The target, an antitoxin Xre/MbcA/ParS-like toxin-binding domain-containing protein from Marinobacter: MYLPPEISKFNFKSKLGYVALRAFFRICKDWNTTVDEQCRLLKVGLIELERLRKLPPEPLDRDKLVRIRCFVLTYKAMVAEHGSVAKANREMRAPRRAQPFVGKTPLQLMLNGGIIGIASACKALAGEVPEIEPPVAKAS

The starting design, a 68-residue minibinder: SALERFRRLFAAARRAGPDFDPDQFQVEEEDLEDPEVLLLVFEVAMPILYLVLLKRRRERERRRRGRR

Structure prediction before any mutation:
Amino acid sequence: MYLPPEISKFNFKSKLGYVALRAFFRICKDWNTTVDEQCRLLKVGLIELERLRKLPPEPLDRDKLVRIRCFVLTYKAMVAEHGSVAKANREMRAPRRAQPFVGKTPLQLMLNGGIIGIASACKALAGEVPEIEPPVAKAS
Amino acid sequence: SALERFRRLFAAARRAGPDFDPDQFQVEEEDLEDPEVLLLVFEVAMPILYLVLLKRRRERERRRRGRR
Repeated sequence: MYLPPEISKFNFKSKLGYVALRAFFRICKDWNTTVDEQCRLLKVGLIELERLRKLPPEPLDRDKLVRIRCFVLTYKAMVAEHGSVAKANREMRAPRRAQPFVGKTPLQLMLNGGIIGIASACKALAGEVPEIEPPVAKAS
Repeated sequence: SALERFRRLFAAARRAGPDFDPDQFQVEEEDLEDPEVLLLVFEVAMPILYLVLLKRRRERERRRRGRR
């Protein structure tokens, strides 16, 4: 699959969707998630997950984009904090005492809390939560 | 490396903002195999491309408005 020079405004959302899905499945691989866990993280059924695993160049809805941005922010924050991907992955399944975890792992909070749990984990670990606006509505 | 190339591209794109030349945005499938490059493209390159596209739309709207 290539990125043709005709990166038109018509295809921007499809290109964004493609890159977002690649990021999602790569993070899922690094976190060693199961297919069931992936379904829960993205809030899709198995059939839809397997369709998306083929990386269709199509727009993703706002809910999926917000979830994926949270996962990316969390992934980067965990790697930066722990100094390696291997340790960061281990820490995604390590219990934390501080709020909002209160004995749960970061991944448990994301899996069981829906978008609110995902955003809460992201805020605690990365210090921010993605905005629901278009990617660059707030330039500078 | 690809990562260094994209980091330099991001710095130039940030300085240019909406004036960034989208033809310089070239991502090969191989580049996306590196998770650091992939995440950089998602978090940085796509937002800058959106800014460029938004500016071009506003320029078209200004030209049409001047036709009043």

The site is a largely helical face of the target. Nonpolar residues such as Phe12, Leu16, Val19, Ala23 and Val72 lie among the basic Lys15, Arg22 and Arg69, beside a loop running through Glu133, Pro134 and Pro135. The binder lays its third helix along this face, while its second helix meets target Tyr18 and Arg22.

Every structure here, and every gain, loss or tie in binding, is computed rather than measured. Each mutant is built from and compared with the template, the best design so far.

The first mutant changes Val27 to Ser and Arg57 to Gln, and is predicted to weaken binding greatly. In the template, Val27 grazes target Leu3 from a loop, and Arg57 has no steady partner. The mutant has no reliable pose, and such sparse contacts do not explain why.

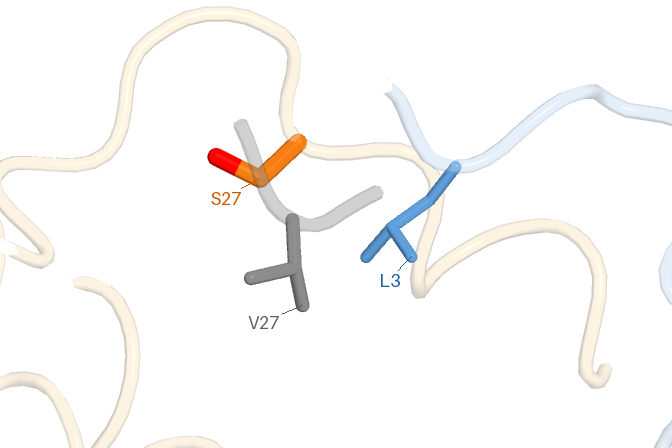
Val27 to Ser near target Leu3, with the old side chain gray, the new one orange and target residues blue. These views use one predicted model apiece and draw its polar contacts as dashes; the discussion ignores those that don't recur across predictions.

With Phe25 to Gln and Ile48 to Val, the modelled interaction gets much weaker. Phe25 only brushes target Lys15, and Ile48 makes no lasting contact. Both changes remove nonpolar surface, which might unsettle the binder's own packing, but no dependable pose emerges to check this.

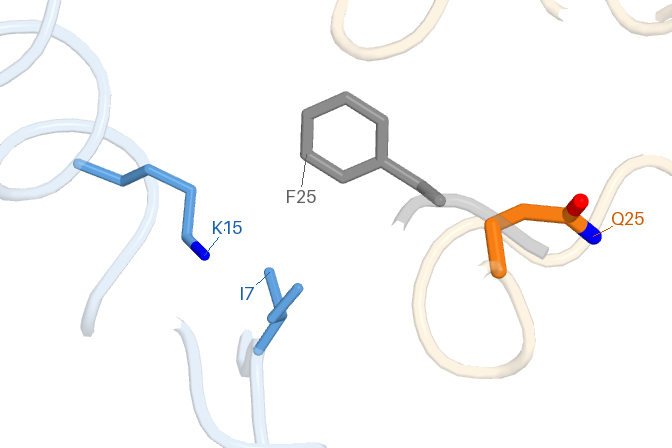
Phe25 to Gln, with target Ile7 and Lys15.

Changing Glu29 to Tyr, Leu32 to Phe and Leu53 to Gln is predicted to weaken binding sharply. Glu29 hydrogen-bonds to target Tyr18 and forms a salt bridge with target Arg22. Leu32 rests against both, while Leu53 has no regular partner. The mutant's placement is uncertain, plausibly because tyrosine cannot supply the negative charge and phenylalanine needs more room.

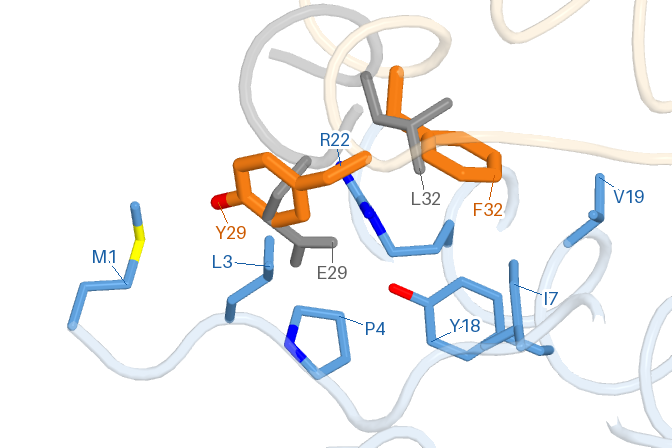
Leu32 to Phe and Glu29 to Tyr, with target Tyr18, Val19 and Arg22.

Leu49 to Ile and Tyr50 to Ile together make the modelled interaction weaker. Ile49 keeps the contact with target Phe12 and adds Leu16, but Ile50 loses the tyrosine's contact with target Pro134. Aromatic rings sit well against proline, so that loss may matter.

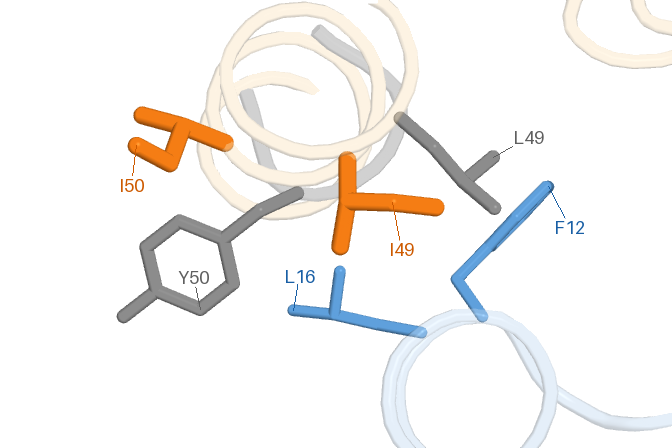
Leu49 to Ile and Tyr50 to Ile, with target Phe12 and Leu16.

Leu51 to Asn, paired with Arg57 to Gln, is predicted to strengthen binding, and this mutant becomes the template. Position 51 stays clear of the target, Gln57 lightly touches target Pro135, and binder Ala45 now meets target Phe12. These small differences cannot assign credit. Gln57 is evidently tolerated here, however, which casts suspicion on Ser27 in the first mutant.

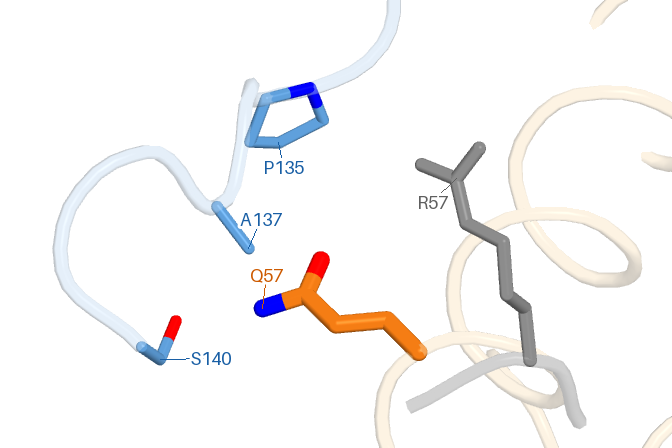
Arg57 to Gln, with target Pro135, Ala137 and Ser140.

After Glu28 to Thr and Ala45 to Gly, the modelled interaction gets stronger, and both changes join the template. Thr28 skims target Ile7, where the glutamate had no steady contact. Gly45 trades alanine's packing on target Phe12 for light contact with Phe12 and Leu16. Glycine usually destabilizes a helix, but losing the methyl group may let this one settle closer.

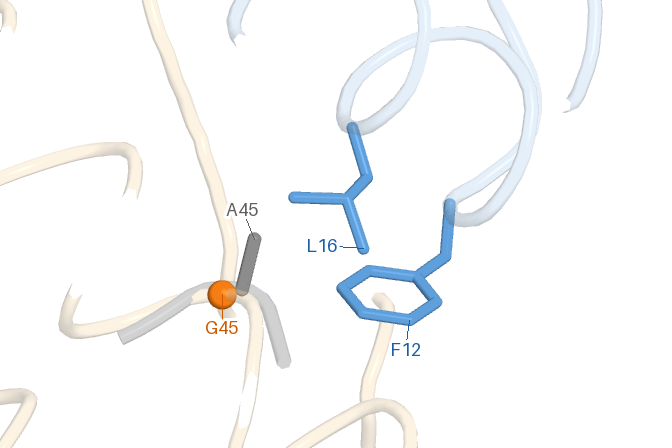
Ala45 to Gly, with target Phe12 and Leu16.

Phe25 to Tyr with Leu53 to Ile probably weakens predicted binding. In the current template, Phe25 lies against target Phe12 and Lys15, with a backbone hydrogen bond to the latter. Tyr25 instead pairs its backbone with that of target Tyr2, and position 53 moves from the edge of target Lys13 onto Phe12. The shifted pose also puts binder Glu29 near target Glu6, where like charges may repel.

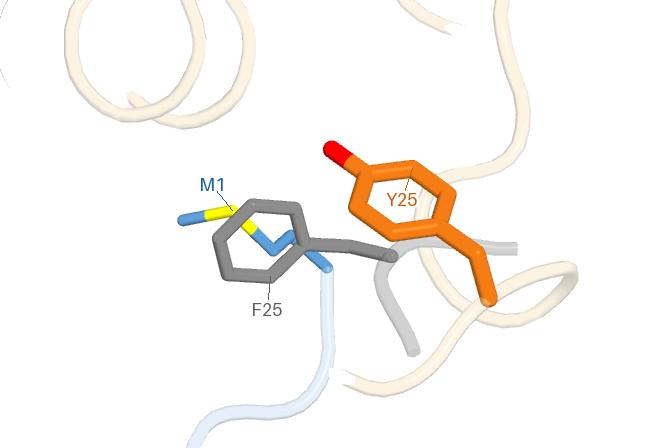
Phe25 to Tyr, with target Met1.

The modelled interaction gets weaker with Phe42 to Tyr and Leu49 to Tyr. Phe42 nestles among target Leu16, Ala20, Ile68, Arg69 and Val72, whereas Tyr42 loses Ile68 and Arg69 and picks up Val19. A hydroxyl may be unwelcome in this mostly nonpolar pocket. Tyr49 gives up target Lys13 and Leu16, reaching Met1 and hydrogen-bonding to Lys15. The binder shifts, gaining a salt bridge from Glu43 to target Arg69 but again bringing Glu29 near target Glu6.

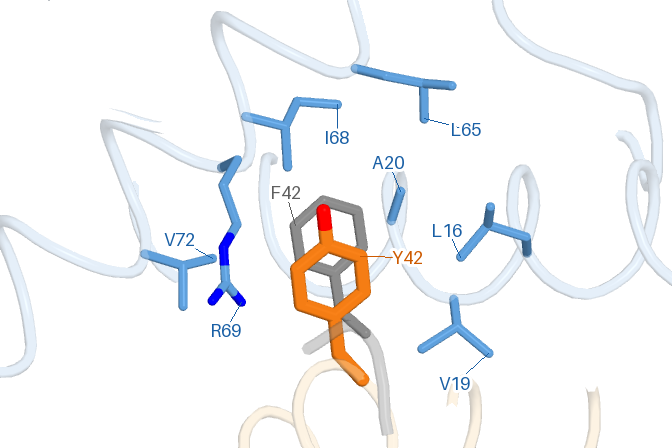
Phe42 to Tyr, with target Leu16, Val19, Ala20, Ile68, Arg69 and Val72.

Combining Leu39 to Phe, Met46 to Ile and Tyr50 to Phe is predicted to weaken binding greatly. Phe39 keeps target Ala23, Val72 and Tyr75 and adds Ile27. Ile46 loses target Leu65 and Ile132, retaining Leu16 and adding Phe12, while Phe50 leaves target Glu133 for Phe12 and Val136. Methionine's long, flexible chain may reach where a branched one cannot, though no change is tested alone.

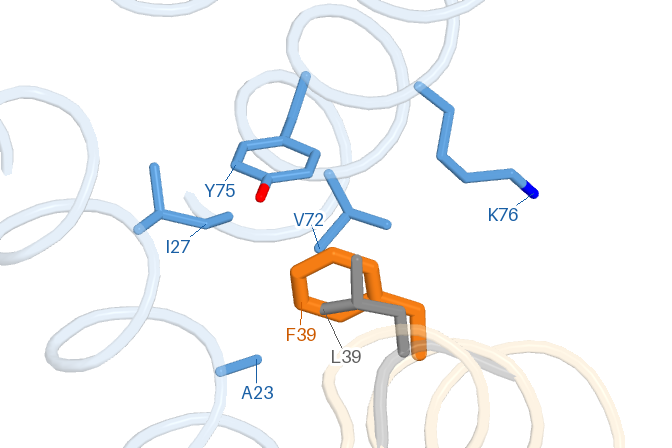
Leu39 to Phe, with target Ala23, Ile27, Val72, Tyr75 and Lys76.

Val41 to Trp and Phe42 to Ile leave the modelled interaction far weaker, without a trustworthy pose. Val41 sits against target Val19, where tryptophan may be too large, and isoleucine probably underfills the pocket that holds Phe42.

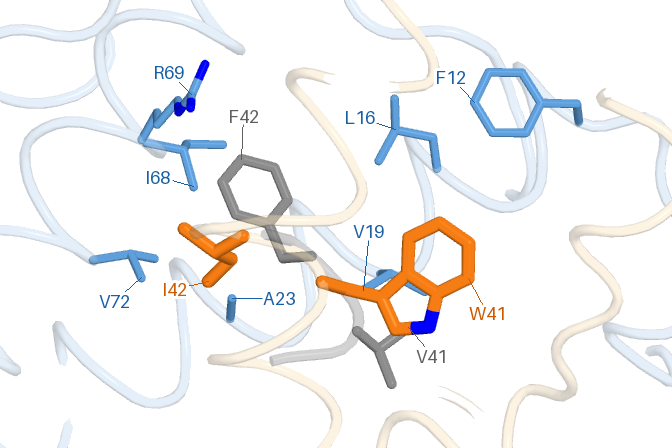
Phe42 to Ile and Val41 to Trp, with target Leu16, Val19, Ile68, Arg69 and Val72.

A large drop in predicted binding follows Gln26 to Asp and Leu38 to Phe. Gln26 only grazes target Lys15, while Leu38 fits against target Arg22 and Ala23. Aspartate might seem a good partner for lysine, but no convincing pose forms. A ring at position 38 may crowd the target helix.

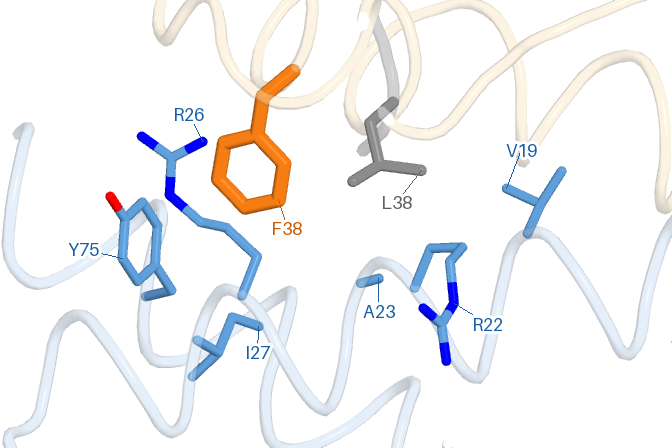
Leu38 to Phe, with target Val19, Arg22, Ala23 and Arg26.

Pro22 to Lys with Arg60 to Leu is predicted to weaken binding. Binder Pro22 rests on target Phe12, whereas Lys22 makes a backbone hydrogen bond with target Met1. Position 60 has no steady contact either way. Proline's rigidity may help hold the loop, since the pose shifts and binder Glu29 again approaches target Glu6.

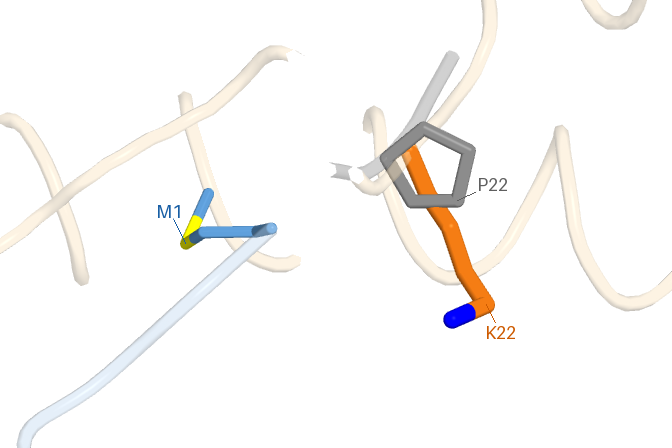
Pro22 to Lys, with target Met1.

With Gln26 to Trp, Leu32 to Arg and Gly45 to Tyr, the modelled interaction becomes much weaker and its pose unresolved. Leu32 lies against target Tyr18, Val19 and Arg22, so arginine would bring like charges together. The new rings replace residues that only skim the target, Gln26 at Lys15 and Gly45 at Phe12 and Leu16, and may not fit.

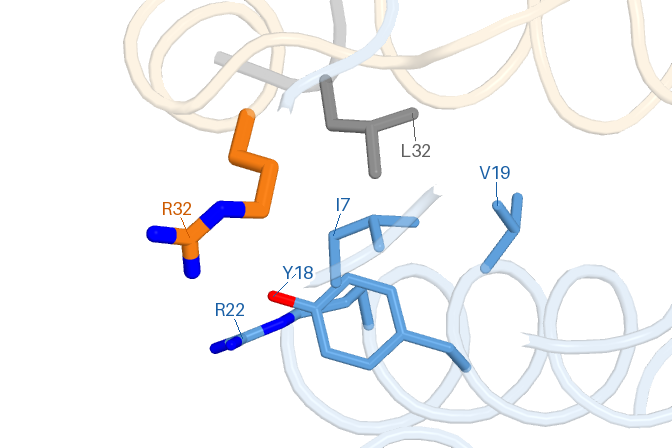
Leu32 to Arg, with target Ile7, Tyr18, Val19 and Arg22.

Predicted binding weakens with Leu32 to Trp and Tyr50 to Arg. Trp32 reaches target Leu3 but loses Tyr18 and the backbone hydrogen bond to Arg22. Arg50 turns to target Phe12 instead of pairing with Glu133. The binder moves, and its Glu29 loses the hydrogen bond to target Tyr18, suggesting that bulk at position 32 disturbs this corner.

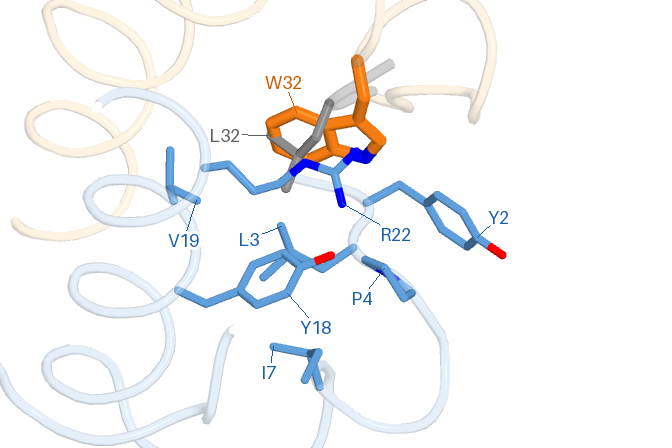
Leu32 to Trp, with target Leu3, Tyr18, Val19 and Arg22.

Changing Leu3 to Met, Phe6 to Trp and Phe10 to Met is predicted to strengthen binding, and all three are carried forward. They lie in the binder's first helix, with no steady target contact before or after. Elsewhere, binder Val27 now lies against target Ile7 and Val19, and binder Glu43 forms a salt bridge with target Arg69. The effect seems indirect, perhaps arising from repacking within the binder.

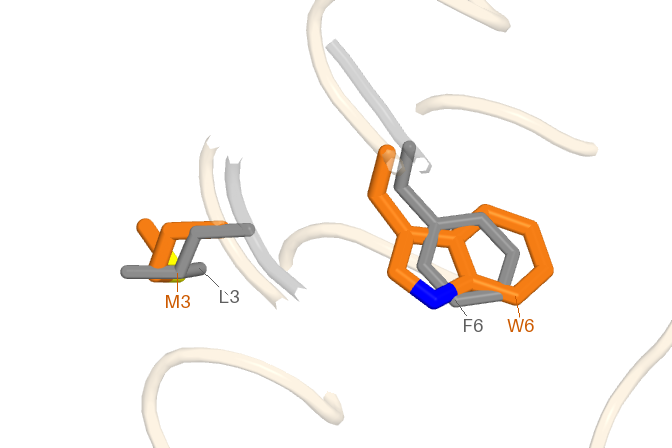
Leu3 to Met and Phe6 to Trp, with no target residue close enough to draw.

The modelled interaction gets far weaker with Pro22 to Tyr, Leu38 to Ile and Val41 to Phe. In the template these positions meet target Phe12, the Arg22 and Ala23 pair, and Val19, respectively. No reliable pose remains. The replacements are all largely nonpolar, so shape or loop stiffness is the likelier problem.

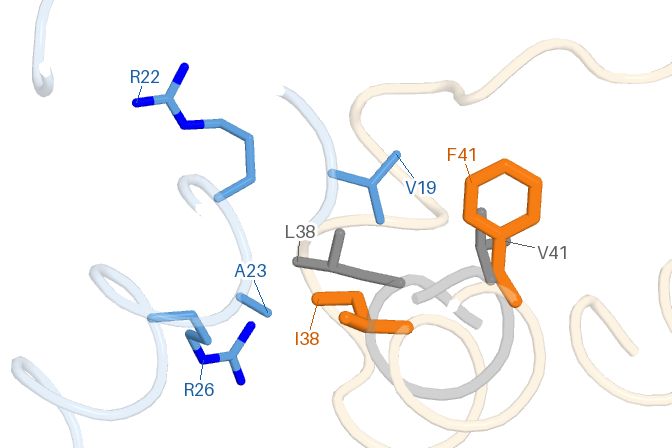
Leu38 to Ile and Val41 to Phe, with target Val19, Arg22, Ala23 and Arg26.

The best design carries Met3, Trp6, Met10, Thr28, Gly45, Asn51 and Gln57. It has a confidently modelled interface and is predicted to bind far more strongly than the starting design.

Its sequence: SAMERWRRLMAAARRAGPDFDPDQFQVTEEDLEDPEVLLLVFEVGMPILYNVLLKRQRERERRRRGRR

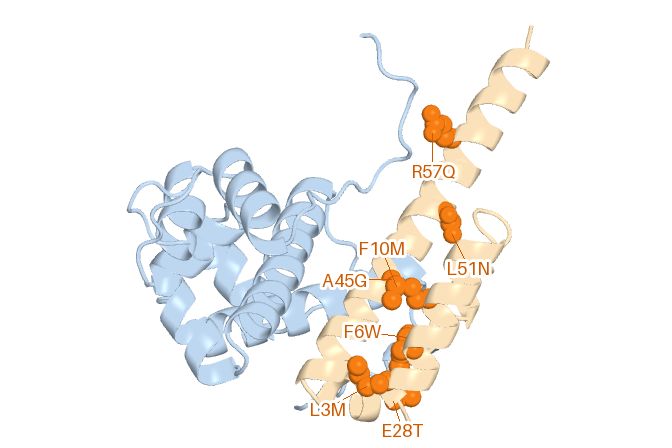
The final complex, with the target pale blue, the binder pale orange and side chains that differ from the start as orange spheres.

For this target, the predictions favor a closely fitted nonpolar face on the binder's third helix, though grouped changes leave each position's role an inference. Phe42 fills the pocket between target Leu16 and Val72, flanked by medium-sized Leu38, Leu39 and Val41 and flexible Met46. Position 45 appears to need little or no side chain. Leu49 and the loop residues Pro22 and Phe25 cover target Phe12, Val27 meets target Ile7 and Val19, and Tyr50 lies along target Glu133 to Pro135. Acidic Glu29 and Glu43 pair with target Arg22 and Arg69, with Leu32 fitting beside target Tyr18.

The predictions disfavor extra bulk at binder positions 32, 38, 41 and 45, replacing Phe42 or Tyr50 even with similar residues, and disturbing the loop from Pro22 to Val27. The predicted gains come instead from changes at the rim of the interface or away from it, which leave its central side chains intact.